Client: The site I'm interested in features a phenylalanine on a loop of the target, the helicase ATP-binding domain of human DHX32. My binder is a 118-residue nanobody.

The target sequence is: MENLLQNQIVIVSGDAKCGKSAQVPQWCAEYCLSIHYQHGGVICTQVHKQTVVQLALRVADEMDVNIGHEVGYVIPFENCCTNETILRYCTDDMLQREMMSNPFLGSYGVIILDDIHERSIATDVLLGLLKDVLLARPELKLIINSSPHLISKLNSYYGNVPVIEVK

The starting nanobody is: EVKLVESGGGLVQPGGSLRLSCAASGFTFSTYLMGWYRQTPGKQRDLVADIDPDGIANYGDSVKGRFTISRDNTKNTVYLQMNSLKPEDTAVYYCAAQELDYNGESYWGQGTQVTVSS

A model of the two together, with the target as the first chain:
């Protein structure tokens, strides 16, 4: 949390089974609430649509909310979100596609890229496009949810950014 | 008000070809994600292909190299050219549309039957 306040880009590291795909977006939603959603809500990308749906349902249950309300998801041809949604899960291709109509992603205050070790084509495109968005929007925060062995590649791409380890 | 009407389905022999069309109305076609899904009885809908406003297409693994999705923004129509058809391609084929914005909705057609049989 403190690193997110002082840095635009943060890498969160840990084993794939440490639960960070569910925990980190909830932490970011608390951050957005702490500033009264001044810059928007949270969007978390995953490579596989089945993972998007499963995580969204799990997190909605953990937060004791109904899917589509505070927690929702977007996959190709299925949008389970409303204007009340503050935490969105989506496939990385759908976020890239949203940028076609909203190039600066103005509805979000925190973007979380998860499962980057899967290395889809859409993930690589997003990494490049987001560099320009971050320059244009200094208030926007980027969280990269990464396995430990990818950190050096991410640092070469975005520079020397803080790493937070999750157990 | 949104309307998606599929056509071009029918019976075809293995190895044959069909071209499906989906005529769209009630929205700004050129800015939507368009796609084709198929469903056999008792199974979930499977992605066949989709195509974004820039013409970039994705395909399901089982149809790559055999099927081609295209769109004509002047006619508000999306097409699916299906070549080298196999019996396992037998299904109801659905046209789908999705608005690509923060709260975009999705729409589905009624479906058209494709049957590949000798």
């Amino acid at each position: 949390m403190e690193n997110l306040l002082q840095n635009q880009i943060v890498i969160v590291s840990g084993d794939a089974k440490c639960g960070k795909s569910a925990q980190v977006p909830q932490w970011c939603a608390e951050y957005c609430l702490s500033i009264h959603y001044q810059h928007g809500g949270v969007i978390c990308t995953q490579v596989h649509k089945q993972t998007v749906v499963q995580l969204a349902l799990r997190v909605a249950d953990e937060m004791d909310v109904n899917i589509g309300h505070e927690v929702g998801y977007v996959i190709p041809f299925e949008n389970c979100c409303t204007n009340e949604t503050i935490l969105r899960y989506c496939t990385d291709d759908m976020l890239q596609r949203e940028m076609m109509s909203n190039p600066f992603l103005g509805s979000y205050g925190v973007i979380i890229l998860d499962d980057i070790h899967e290395r889809s084509i859409a993930t690589d495109v997003l990494l490049g496009l987001l560099k320009d968005v971050l320059l244009a929007r200094p208030e926007l925060k980027l969280i990269i949810n990464s396995s430990p062995h990818l950190i050096s590649k991410l640092n070469s791409y975005y520079g020397n950014v803080p790493v937070i380890e999750v157990k | 008000e949104v309307k998606l009407v599929e056509s071009g389905g029918g019976l075809v022999q293995p190895g044959g070809s069909l071209r499906l069309s989906c005529a769209a109305s009630g929205f700004t076609f050129s800015t939507y994600l368009m796609g084709w899904y198929r469903q056999t009885p008792g199974k979930q809908r499977d992605l066949v292909a989709d195509i974004d406003p820039d013409g970039i297409a994705n395909y399901g693994d089982s149809v790559k190299g055999r099927f081609t999705i295209s769109r004509d923004n002047t006619k508000n129509t999306v097409y699916l050219q299906m070549n080298s058809l196999k019996p396992e391609d037998t299904a109801v084929y659905y046209c789908a549309a999705q608005e690509l914005d923060y709260n975009g909705e999705s729409y589905w057609g009624q479906g058209t039957q494709v049957t590949v049989s000798s």

Consultant: That phenylalanine is F77, numbering each chain sequentially, with no antibody scheme. The binder surrounds it with L33, Y37, D50, A96, Q98, S106 and W108. Its second binding loop, CDR2, meets target R97 and M100 on a helix, while its third, CDR3, reaches target N79 and R88. All structures and binding outcomes here are predictions, with no measurements behind them.

Client: The first candidate is Y102->I in CDR3. The tyrosine lies against target R88, S107 and Y108, and hydrogen-bonds to R88 through both backbone and side chain. Would this variant bind better or worse than the start?

Consultant: Better, by prediction, so it becomes the reference, the best design so far, on which substitutions are made. Isoleucine touches the same residues and gives up the bonds to R88, while its backbone bonds to target N79. Binder N103 also gains contact with target T82. A smaller nonpolar side chain may let the loop settle more comfortably.

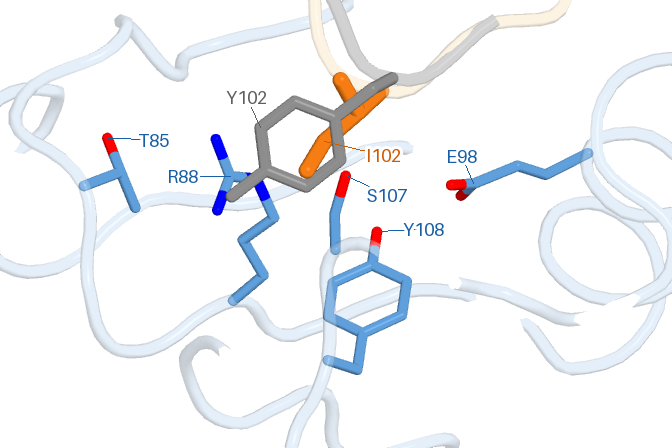
Binder Y102->I, with the old side chain gray, the new one orange, and target T85, R88, E98, S107 and Y108 blue. Throughout, dashed lines are the polar contacts of just the one model drawn; some don't hold up in repeat predictions, and the text doesn't count them.

Client: Binder S106, in CDR3, touches target F77 and hydrogen-bonds to its backbone. What's the binding verdict on S106->V?

Consultant: Indifferent: no real change is predicted, and the reference stays. Valine still touches F77 but has no hydroxyl for the bond. The new contacts with target N79 and T82 disappear, and binder D101 comes near the like charge of target E98. Nonpolar contact with the ring perhaps offsets those costs.

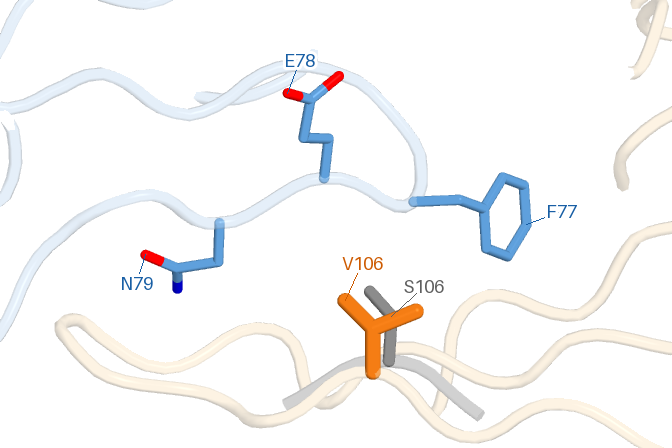
Binder S106->V beside target F77, E78 and N79.

Client: Binder I102 rests against target R88, S107 and Y108, with its backbone bonded to N79. Does I102->P leave binding unchanged?

Consultant: Yes, modelled binding is about the same, so isoleucine stays. Proline's backbone bonds to both N79 and R88, and its ring lies against target E98 instead. It looks like an even exchange of contacts.

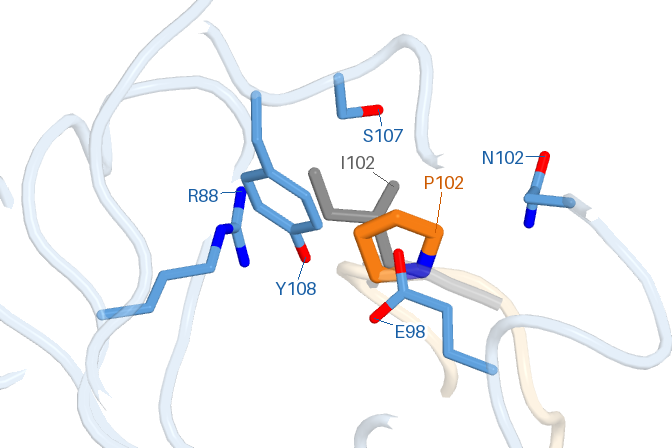
Binder I102->P among target R88, E98, N102, S107 and Y108.

Client: In CDR2, D54 touches target M100. In CDR3, N103 touches target T82 and hydrogen-bonds to R88. How does D54->M with N103->Y look for binding?

Consultant: Poor; predicted binding deteriorates, and neither is kept. Methionine still meets M100, and tyrosine retains the T82 and R88 contacts while leaning on target N83. However, binder G104 loses its backbone bond to target N79. The bulky ring may displace the loop, though the two substitutions can't be judged separately here.

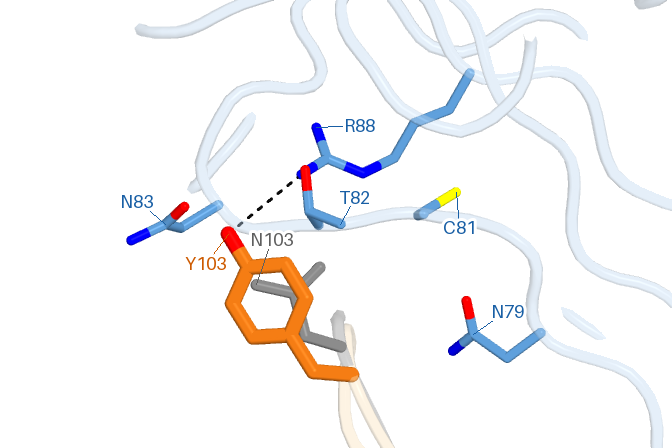
Binder N103->Y with target N79, C81, T82, N83 and R88.

Client: Take binder D54 again, against target M100, and binder S106, bonded to the backbone of target F77. Does D54->G with S106->T improve binding?

Consultant: No, it's computed to be roughly neutral, and the reference stands. Glycine only grazes M100, and threonine touches F77 without the hydrogen bond. Unless opposing effects cancel, neither original contact seems essential. The bond from binder G104 to target N79 goes here too, so its loss alone probably doesn't explain the previous candidate.

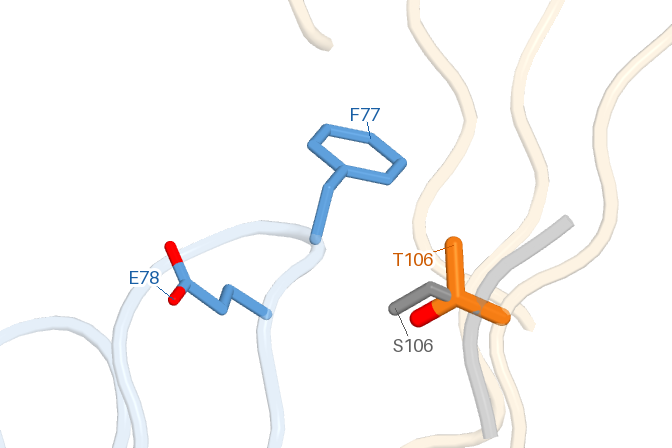
Binder S106->T next to target F77 and E78.

Client: Now I102->P with N103->H. Between them, the old residues touch target T82, R88, S107 and Y108 and bond to N79 and R88. Would this variant bind better or worse than the reference?

Consultant: Far worse, by prediction, and it is dropped. The nanobody can't be placed reliably on the target, so there are no new contacts to interpret. Proline alone is neutral, which points to the histidine, either by itself or in combination with proline. Its ring may fit badly where asparagine's small amide reaches R88.

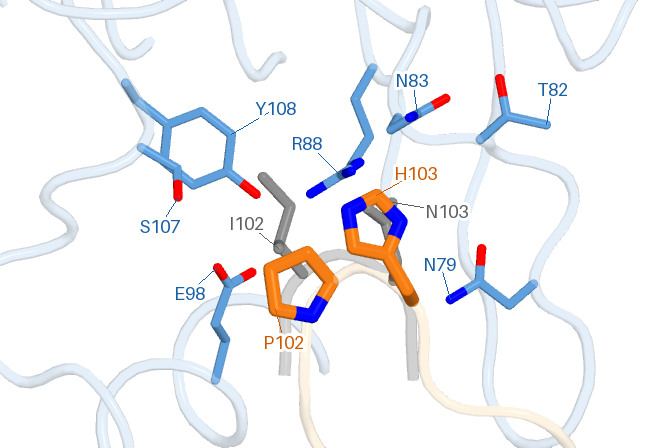
Binder I102->P and N103->H with target N79, T82, N83, R88, E98, S107 and Y108.

Client: Binder Q98, in CDR3, sits against target P76 and F77 and hydrogen-bonds to the F77 backbone. What's the verdict on Q98->I?

Consultant: Unfavorable: much weaker binding is expected, so glutamine stays. No trustworthy bound arrangement emerges. Isoleucine branches close to the backbone and has no amide, so it plausibly leaves the target's backbone without a polar partner. Being next to an aromatic ring doesn't mean a position suits a hydrophobic residue.

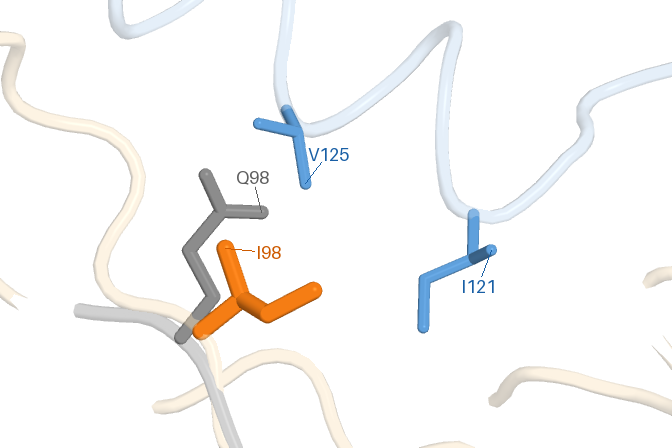
Binder Q98->I, with the old binder laid onto the new pose and target I121 and V125 drawn.

Client: Binder D50, in CDR2, touches target F77 and forms a salt bridge with R97, while binder N103 meets target T82 and R88. Does D50->F with N103->H leave binding unchanged?

Consultant: No, predicted binding goes down sharply, and the pair is set aside. The complex is too uncertain to read. Phenylalanine can't form a salt bridge with R97, which could be costly. But N103->H also appears in another much weaker candidate, so I can't assign the loss to position 50.

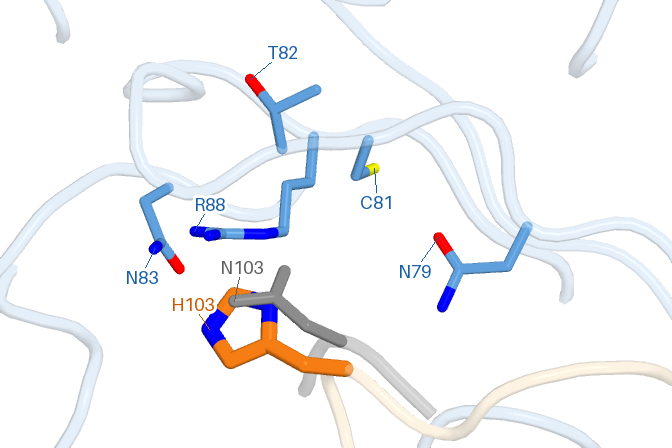
Binder N103->H near target N79, C81, T82, N83 and R88.

Client: Beside binder N103, with its hold on target T82 and R88, G104 makes a backbone bond to target N79. How does N103->T with G104->L look?

Consultant: Very poor; computed binding deteriorates greatly, and the reference is unchanged. Again the binder finds no dependable position. Threonine may be too short to replace the amide, or leucine may obstruct a turn that needs glycine's flexibility. This candidate doesn't distinguish the two.

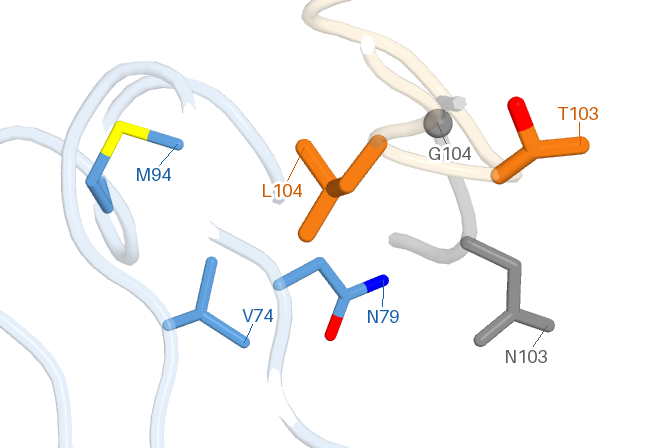
Binder N103->T and G104->L, with the old binder laid onto the new pose, near target V74, N79 and M94.

Client: Binder M34, in CDR1, makes only glancing contact with target F77. Does M34->I improve binding?

Consultant: No, it makes predicted binding far worse, so methionine stays. Some contacts appear: binder L33 meets target P76, binder Y37 bonds to the P76 backbone, and binder L47 reaches F77. Meanwhile CDR3 loses the N103 contact with target T82, the G104 bond to target N79 and the S106 bond to F77. Position 34 usually points into a nanobody's core, so a branched residue there may shift how the whole binding face sits. The contacts alone don't explain the size of the drop.

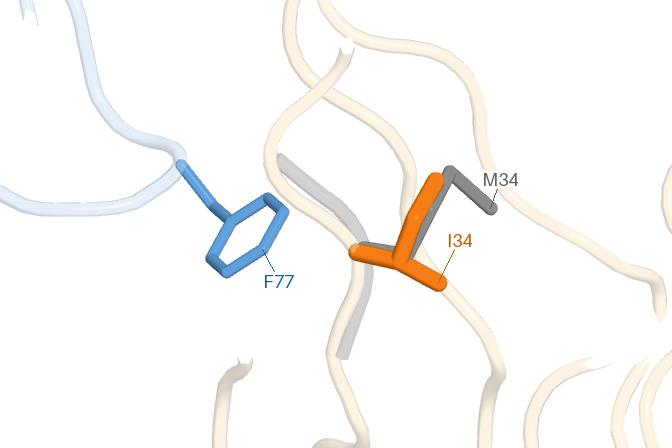
Binder M34->I with target F77.

Client: Binder N58, in CDR2, hardly reaches target R97. Would the N58->E variant bind better or worse than the reference?

Consultant: Neither; it's modelled as about the same and isn't carried forward. Glutamate forms a salt bridge with R97 but also sits close to target D93. The attraction and repulsion probably cancel, which is why a new charge has to be weighed against all its neighbors.

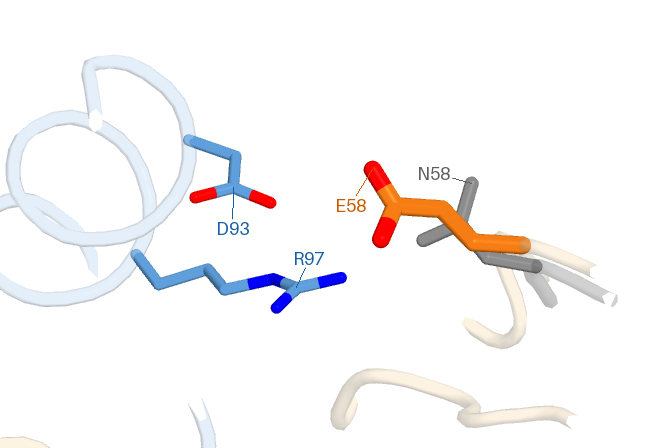
Binder N58->E with target D93 and R97.

Client: Back to binder S106, which touches target F77 and bonds to its backbone. What's the binding verdict on S106->F?

Consultant: Unfavorable: far weaker predicted binding, and the substitution is discarded. There is no credible docked structure to inspect. Since valine and threonine are tolerated without the hydrogen bond, size is the likelier problem. A phenyl ring may not fit beside F77.

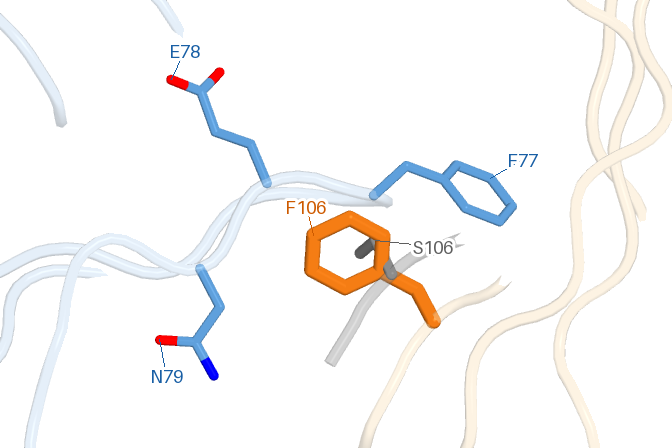
Binder S106->F beside target F77, E78 and N79.

Client: Binder D101, in CDR3, just brushes target N79 and S101. Binder I102 bonds to N79 and touches target R88, S107 and Y108. Does D101->E with I102->P leave binding unchanged?

Consultant: No, predicted binding goes up, and this becomes the reference. Binder E101 hydrogen-bonds to target N102. The proline bonds through its backbone to target N79 and R88 and rests against target E98 and S107. Because proline alone is neutral, glutamate appears to make the difference, probably through the reach of its extra methylene. Whether it would help without proline is unknown.

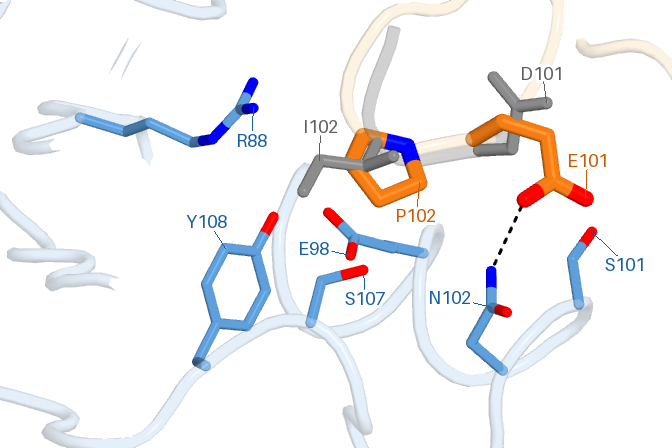
Binder D101->E and I102->P among target R88, E98, S101, N102, S107 and Y108.

Client: In this reference, binder N103 touches target T82 and hydrogen-bonds to N83 and R88. How does N103->Y look on its own?

Consultant: Very poor; expected binding deteriorates steeply, and asparagine stays. The bound arrangement is unreliable, but this time the loss belongs to position 103 alone. Every candidate that replaces this asparagine fares worse, suggesting that its compact amide suits the polar patch around N83 and R88.

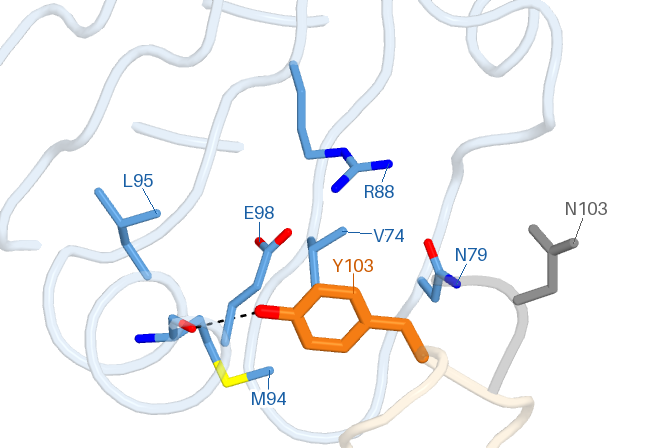
Binder N103->Y, with the old binder laid onto the new pose, near target V74, N79, R88, M94, L95 and E98.

Client: Binder S106 still touches target F77 and bonds to its backbone. With E101 and P102 in the binder, does S106->V improve binding?

Consultant: Yes, slightly, in the prediction, and it is kept. Valine gives up the hydrogen bond but touches target E78 as well as F77, and binder P102 gains contact with target Y108. The same substitution is neutral in the earlier loop, where it costs contacts elsewhere. The stiffer, proline-containing loop may accommodate it better.

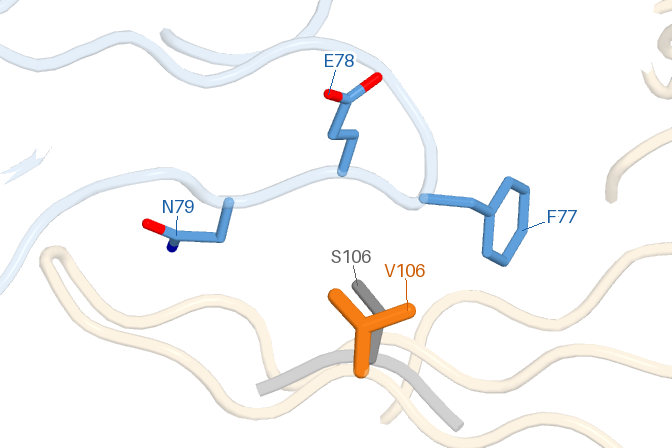
Binder S106->V with target F77, E78 and N79.

Client: Which design comes out best overall?

Consultant: The one carrying D101->E, Y102->P and S106->V relative to the start. It is predicted to bind far better than the starting nanobody, and its interface is modelled with confidence.

Its sequence is: EVKLVESGGGLVQPGGSLRLSCAASGFTFSTYLMGWYRQTPGKQRDLVADIDPDGIANYGDSVKGRFTISRDNTKNTVYLQMNSLKPEDTAVYYCAAQELEPNGEVYWGQGTQVTVSS

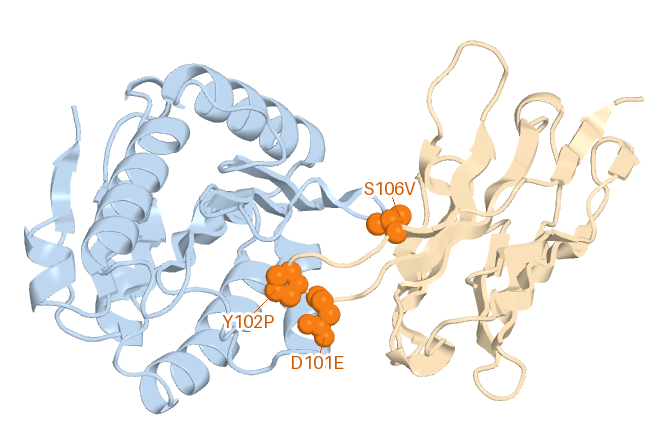
The whole final complex, with the target pale blue, the binder pale orange and the side chains that differ from the start as orange spheres.

Client: So what does this target want from a binder?

Consultant: The predictions favor enclosing target F77 with binder L33, Y37, A96 and W108, plus a small residue at 106, where valine has a slight edge in the final loop. That enclosure has polar parts too. Binder Q98 bonds to the backbone of target I75 and F77, and binder D50 pairs with target R97, although its contribution isn't isolated. Along the target helix, binder L100 meets R97 and S101, and binder residues 52 to 54 cover target M100, with some apparent latitude at 54.

In CDR3, they favor glutamate at 101 reaching target N102, alongside proline at 102, a position where compact nonpolar residues do better than tyrosine. Asparagine at 103 and glycine at 104 complete the hydrogen bonding to target N79, N83 and R88.

They argue against aromatic rings at binder positions 103 and 106, and against isoleucine in place of Q98 or M34. An extra acid at binder position 58 brings no predicted gain, probably because it meets target D93 as well as R97.